Side-chain changes in a nanobody directed at a Granulicatella DUF1659 protein

The nanobody covers a surface of the Granulicatella DUF1659 domain-containing protein made up of a strand, one largely nonpolar face of a helix, and the loop that follows each. All structures and outcomes described here come from computation, and none has been measured in an experiment.

Target sequence: MAKVFQKSTLEVFHMDEERGKAKRIKSLPNLVETADEEAVKEIGDALKTLMKETVSYVTVVSHYRHTIG

Starting nanobody: EVQLVESGGGLVQPGGSLRLSCAASRFPIYLFDMYWVRQAPGKGLEWVSEIKSEDGSTKYPDSVKGRFTISRDNAKNTLYLQMNSLRPEDTAVYYCAAAVYEDASPDNPDFLYRGQGTLVTVSS

The two are predicted to dock like this:
Amino acid sequence: MAKVFQKSTLEVFHMDEERGKAKRIKSLPNLVETADEEAVKEIGDALKTLMKETVSYVTVVSHYRHTIG
Amino acid sequence: EVQLVESGGGLVQPGGSLRLSCAASRFPIYLFDMYWVRQAPGKGLEWVSEIKSEDGSTKYPDSVKGRFTISRDNAKNTLYLQMNSLRPEDTAVYYCAAAVYEDASPDNPDFLYRGQGTLVTVSS
Repeated sequence: MAKVFQKSTLEVFHMDEERGKAKRIKSLPNLVETADEEAVKEIGDALKTLMKETVSYVTVVSHYRHTIG
Repeated sequence: EVQLVESGGGLVQPGGSLRLSCAASRFPIYLFDMYWVRQAPGKGLEWVSEIKSEDGSTKYPDSVKGRFTISRDNAKNTLYLQMNSLRPEDTAVYYCAAAVYEDASPDNPDFLYRGQGTLVTVSS
């Protein structure tokens, strides 16, 4: 059974303190599979300086295909 | 700090060529749709090239199609614009730009994060 990387997306969230809900304010497709925690943190820190909305956290969503034969 | 720094501008004769570079610091350009935009004296911003993050596809307006080529070197974190067959109307400040906001698009270049620019003057 082989696992094949398909894609990763970095999603950027703002926590709406008044509503207690998170809002996704940017989706960045094509994150490389080799992005580790430090790389993700550096991207998040850069976005904090660039975006007008407060960046509360980022998430990484990765898709892998598992071949079932 | 996060920076986009353009270079390679200068004075060139009509029909000449220039290659612009944009060195990015703490900003991984591979992850963003990237653009070159320009501003001629007294005019608004005009996009002149686009390279998509997801598939690397490129797009150009008719005014520069066939003459300008956008490319990037993700290992060097650098964006390029090759400009050939330059004309006096290509005179402008050229900016490297990134689609940071959801509503950034070629039709609304004011929503792009951009560097300081590099001046290209095409004149005899």

Residues are numbered sequentially along each chain, not by an antibody scheme. In the starting model, the binder's CDR1 lies against target L28, L31 and V32 and the helix residues I43, L47 and L50. CDR2 reaches target N30, CDR3 meets target K26 and L50 through K52, and framework residue V2 rests on target A46 and L50. Each design is built from the running best, initially the starting nanobody, and compared with it.

Design 1. The binder changes are R26→D in CDR1 and V100→A in CDR3, where the arginine grazes target A46 and the valine rests against target L50. The design scores far below the starting nanobody. No reliable pose is found, perhaps because alanine covers less of the helix or because the charge reversal is unsuitable, but the two effects cannot be separated.

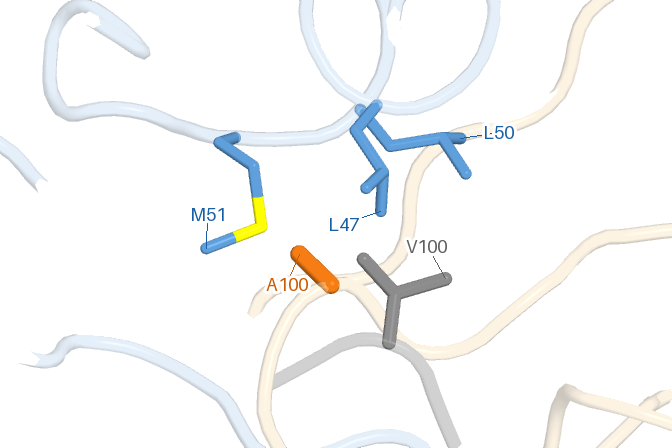
The V100→A change beside target L47, L50 and M51, with the old side chain in gray, the new one in orange and target residues in blue. Each close-up shows one of several predicted models, with close polar atoms joined by dashes; the description keeps to bonds found in a majority of the models.

Design 2. Y101→D replaces a CDR3 tyrosine that lies against target M51 and K52 and forms hydrogen bonds with K26 and the L50 backbone. Computed binding goes up, and this becomes the running best. The aspartate keeps the M51 and K52 contacts and hydrogen bonds to the K52 backbone. Elsewhere, binder V100 reaches target M51, binder D103 forms a salt bridge with K52, and the binder E54 backbone bonds to target N30. A small acidic residue probably lets the loop settle more comfortably beside the lysine.

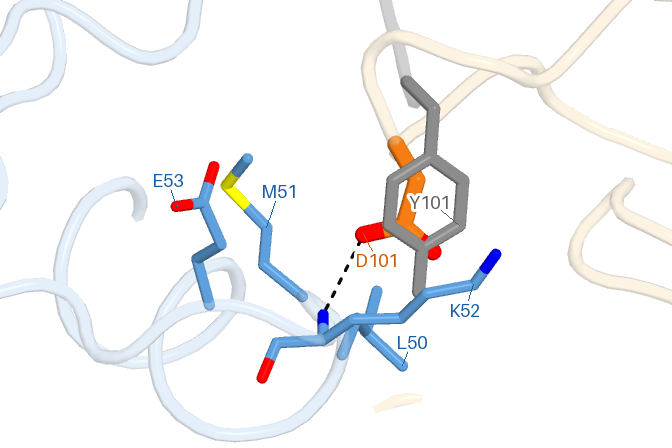
The Y101→D change with target L50, M51, K52 and E53.

Design 3. F32→N alters the CDR1 phenylalanine that contacts target L28 on the strand and L47 on the helix. The change is predicted to be severely damaging, and the binder cannot be placed with confidence. A short polar amide is likely a poor substitute for a ring that spans two leucines.

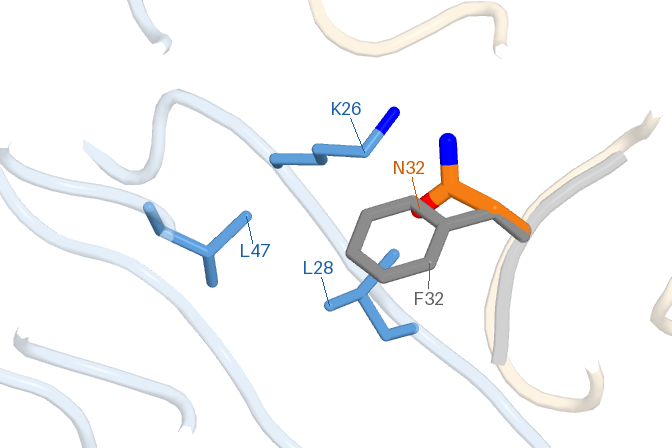
The F32→N change with target K26, L28 and L47.

Design 4. A99→D is combined with D101→Y in CDR3. The alanine bonds to target K26 through its backbone, while the aspartate contacts target M51 and K52. The pair scores below the running best. Binder D99 keeps the backbone bond and adds a salt bridge to K26, but the restored tyrosine only skims the target and binder V100 loses M51. Undoing the change from design 2 may be enough to explain the decline, so the effect of D99 itself is uncertain.

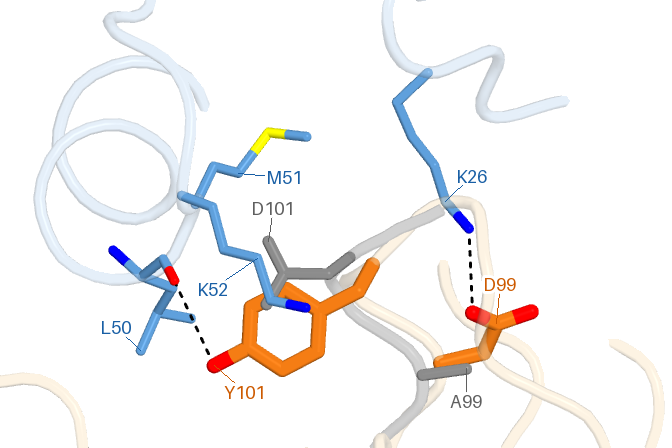
The D101→Y and A99→D changes with target K26, L50, M51 and K52.

Design 5. Y30→S shortens a CDR1 tyrosine that leans on target L31 and V32 and hydrogen bonds to the V32 backbone. Computed binding goes down sharply, leaving no dependable model of the complex. Serine retains a hydroxyl but presumably lacks the reach and ring surface to cover this target loop.

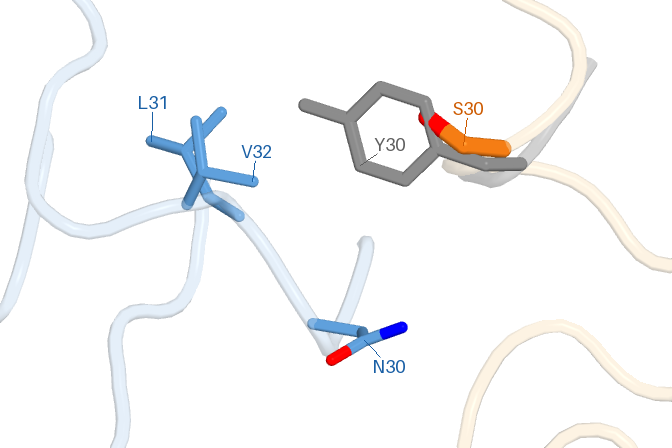
The Y30→S change with target N30, L31 and V32.

Design 6. D103→S and Y113→L alter two CDR3 residues, an aspartate that forms a salt bridge with target K52 and a tyrosine that touches target L50. The combination is disfavored by the calculation. The leucine still meets L50, whereas the serine makes no lasting contact. Loss of the charge pair is a plausible cause, although the smaller side chain at 113 may contribute.

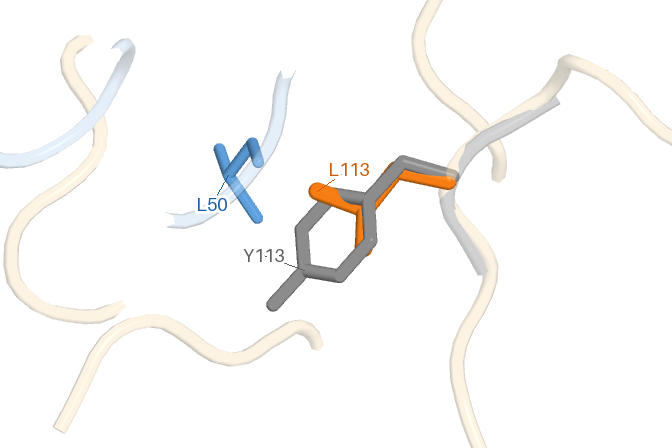
The Y113→L change with target L50.

Design 7. P28→M replaces the CDR1 proline that sits against target I43. This design scores below the running best. Methionine touches the same isoleucine, so the contacts do not explain the result; the rigidity of proline may help to shape the loop.

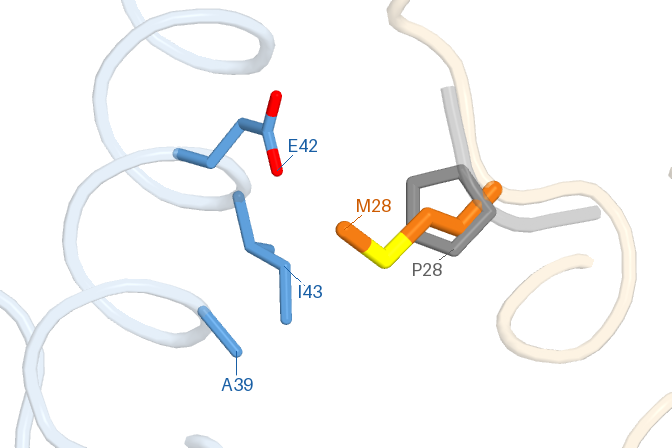
The P28→M change with target A39, E42 and I43.

Design 8. F27→G removes a CDR1 ring that lies on target L50. The predicted effect is strongly deleterious, and no convincing pose emerges. Glycine offers no side chain to the helix and makes the backbone more flexible, either of which could unsettle CDR1.

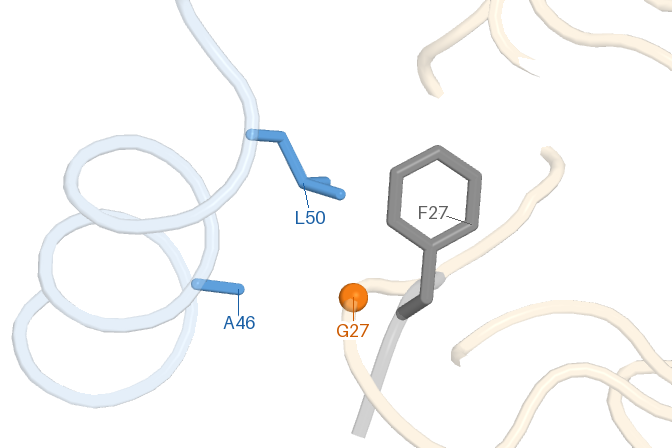
The F27→G change with target A46 and L50.

Design 9. F32→H puts a different ring at the binder position that contacts target L28 and L47. The calculation heavily disfavors it and yields no trustworthy placement. Taken with design 3, this suggests that the site needs the size and nonpolar character of phenylalanine, and that an aromatic ring alone is insufficient.

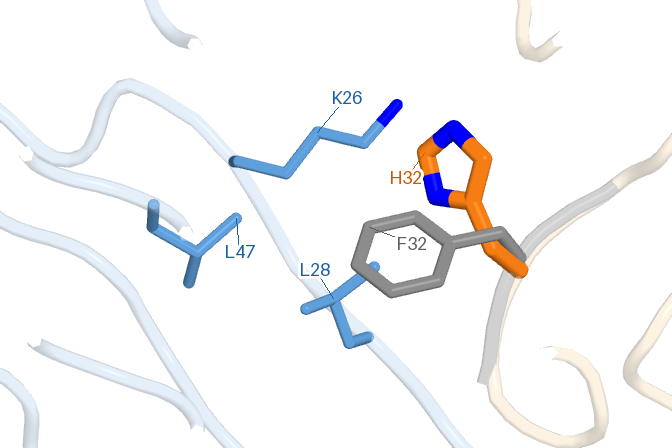
The F32→H change, laid onto the earlier design's pose, with target K26, L28 and L47.

Design 10. E102→S replaces a CDR3 glutamate that only brushes target I25. The change is predicted to be roughly neutral and is not carried forward. Serine makes glancing contacts with target I25, M51 and E53, and binder V100 no longer rests on M51. The glutamate appears to contribute little in this background.

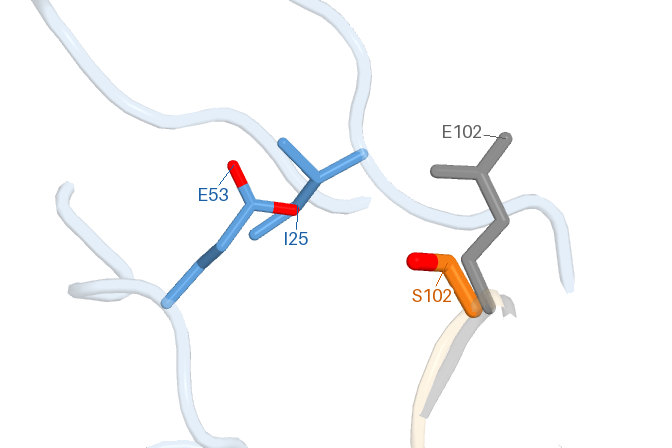
The E102→S change with target I25 and E53.

Design 11. V100→D alters the CDR3 valine that nestles against target L50 and M51. Computed binding falls steeply, and the pose becomes uncertain. The likely cost is that of drawing a carboxylate out of water and setting it against two nonpolar side chains.

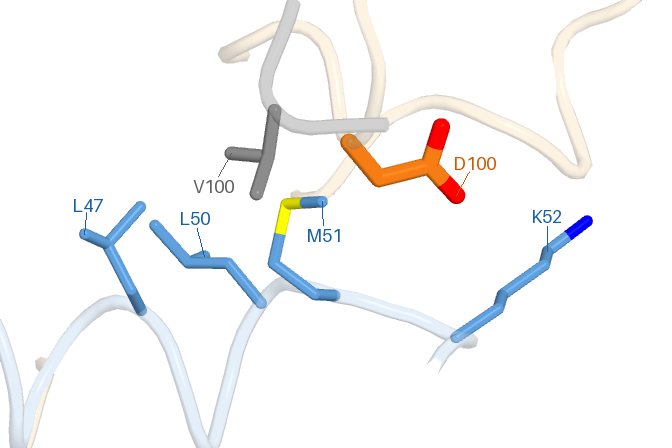
The V100→D change with target L47, L50, M51 and K52.

Design 12. F111→W enlarges a CDR3 ring that lightly touches target K52. The design scores about level with the running best, which is retained. Tryptophan finds no persistent partner on the target, consistent with a position at the margin of the interface.

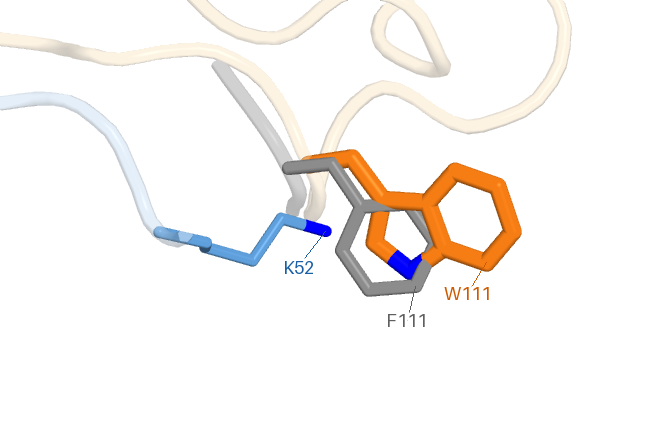
The F111→W change with target K52.

Design 13. L31→I reshapes the binder's CDR1 leucine, which contacts I43 and the target's own L31. The change is predicted to be advantageous and joins D101 in the running best. Isoleucine keeps both contacts and adds target L28 and N30, while binder P28 gains target E42. In exchange, binder R26 loses a salt bridge to E42, and binder Y30 loses its contact with target L31 and its hydrogen bond to V32. Branching closer to the backbone may fit the space between strand and helix well enough to outweigh these losses.

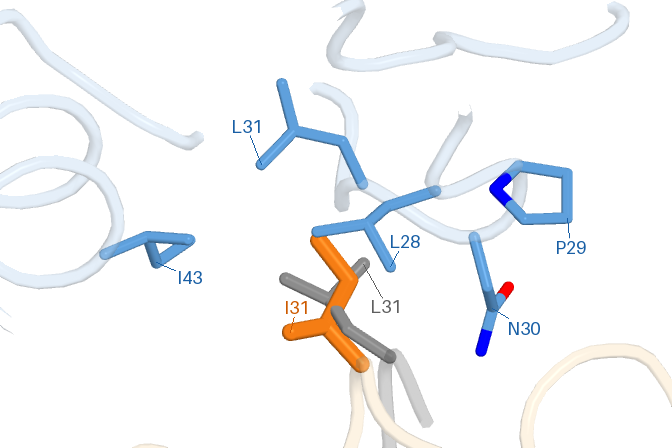
The binder's L31→I change with target L28, P29, N30, L31 and I43.

Design 14. E54→Q removes the charge from a CDR2 glutamate that rests on target P29. Computed binding goes down. Glutamine still meets P29, but binder I31 loses its contact with target N30. A small shift of the loops or a longer-range charge effect could be responsible, and the contacts do not settle which.

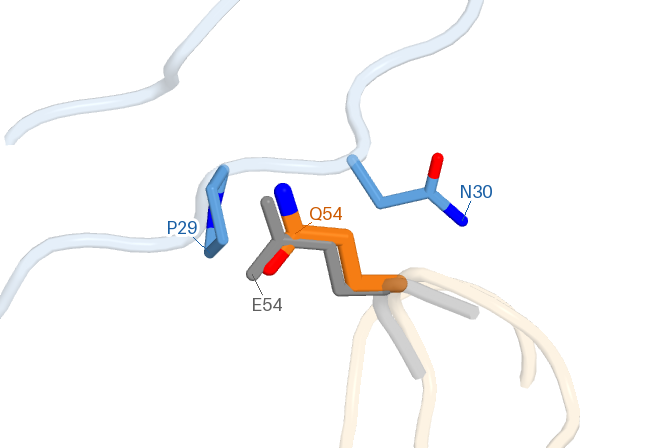
The E54→Q change with target P29 and N30.

Design 15. Y30→Q in CDR1 accompanies V100→M in CDR3. The tyrosine touches target V32, and the valine contacts target L50 and M51 while its backbone bonds to K26. Together the changes are predicted to be highly damaging, with no well-defined complex. Loss of the ring would agree with design 5, and methionine may be too long for the valine's site, but neither change is tested alone.

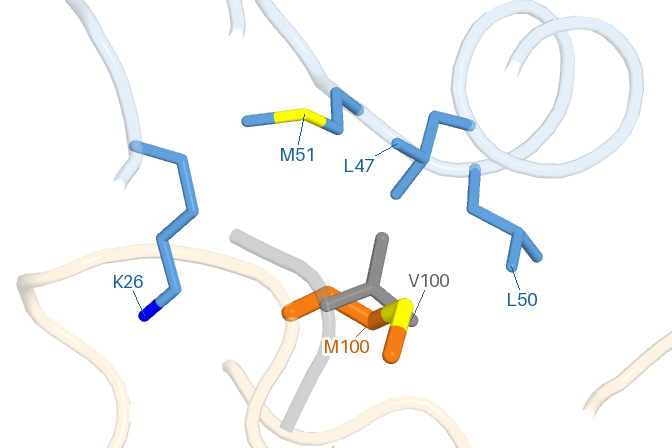
The V100→M change with target K26, L47, L50 and M51.

Design 16. A99→K and F111→A alter two CDR3 residues. At this stage the alanine only grazes target K26, and the phenylalanine has no stable target contact. The pair is favored by the calculation and becomes the running best. Binder K99 forms a backbone hydrogen bond to K26, binder A111 brushes target K52, and binder E102 now lies against K26 and forms a salt bridge with it, while binder I31 loses target N30. Alanine and aspartate at 99 make the same backbone bond in earlier models, so the gain may reflect a repositioned CDR3 more than a specific lysine contact. Neither change can be credited alone.

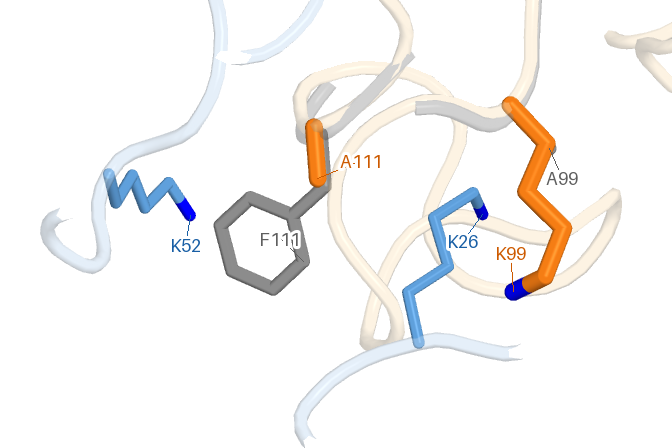
The A99→K and F111→A changes with target K26 and K52.

Design 16 is the best overall, carrying L31→I, A99→K, Y101→D and F111→A. It scores far above the starting nanobody, and its interface is predicted with confidence.

Final nanobody: EVQLVESGGGLVQPGGSLRLSCAASRFPIYIFDMYWVRQAPGKGLEWVSEIKSEDGSTKYPDSVKGRFTISRDNAKNTLYLQMNSLRPEDTAVYYCAAKVDEDASPDNPDALYRGQGTLVTVSS

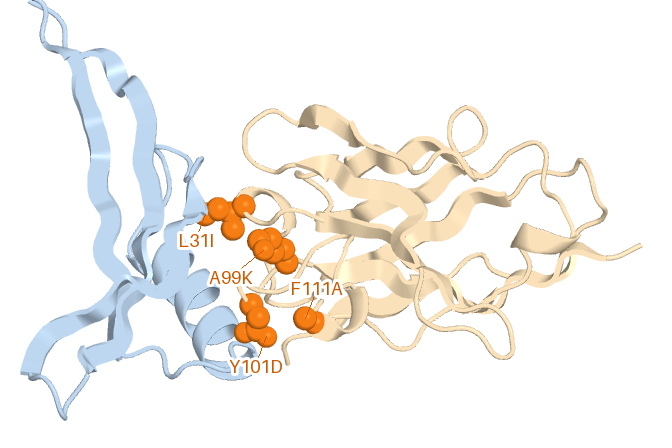
The whole final complex, with the target in pale blue, the binder in pale orange and the side chains that differ from the start as orange spheres.

The predictions favor a binder that covers the target's nonpolar helix face and neighboring strand with closely fitted hydrophobic side chains. In CDR1, these are phenylalanine at 27 against target L50, proline at 28 against I43, isoleucine at 31 between L28 and I43, and phenylalanine at 32 across L28 and L47, with tyrosine at 30 reaching the loop at V32. In CDR3, a compact valine at 100 suits target L50 and M51, and binder Y113 and framework V2 complete the cover of L50.

Around this core, the calculation favors acidic binder residues near the target's lysines, with D101 and D103 at K52 and, in the final model, E102 at K26. It also prefers glutamate to glutamine at binder position 54. Backbone hydrogen bonds link binder 99 and 100 to target K26, and binder S53 to target N30. Binder positions 102 and 111 appear the most tolerant of change. The predictions argue against replacing the CDR1 rings with small or polar residues, placing an acidic side chain at 100, or returning to tyrosine at 101.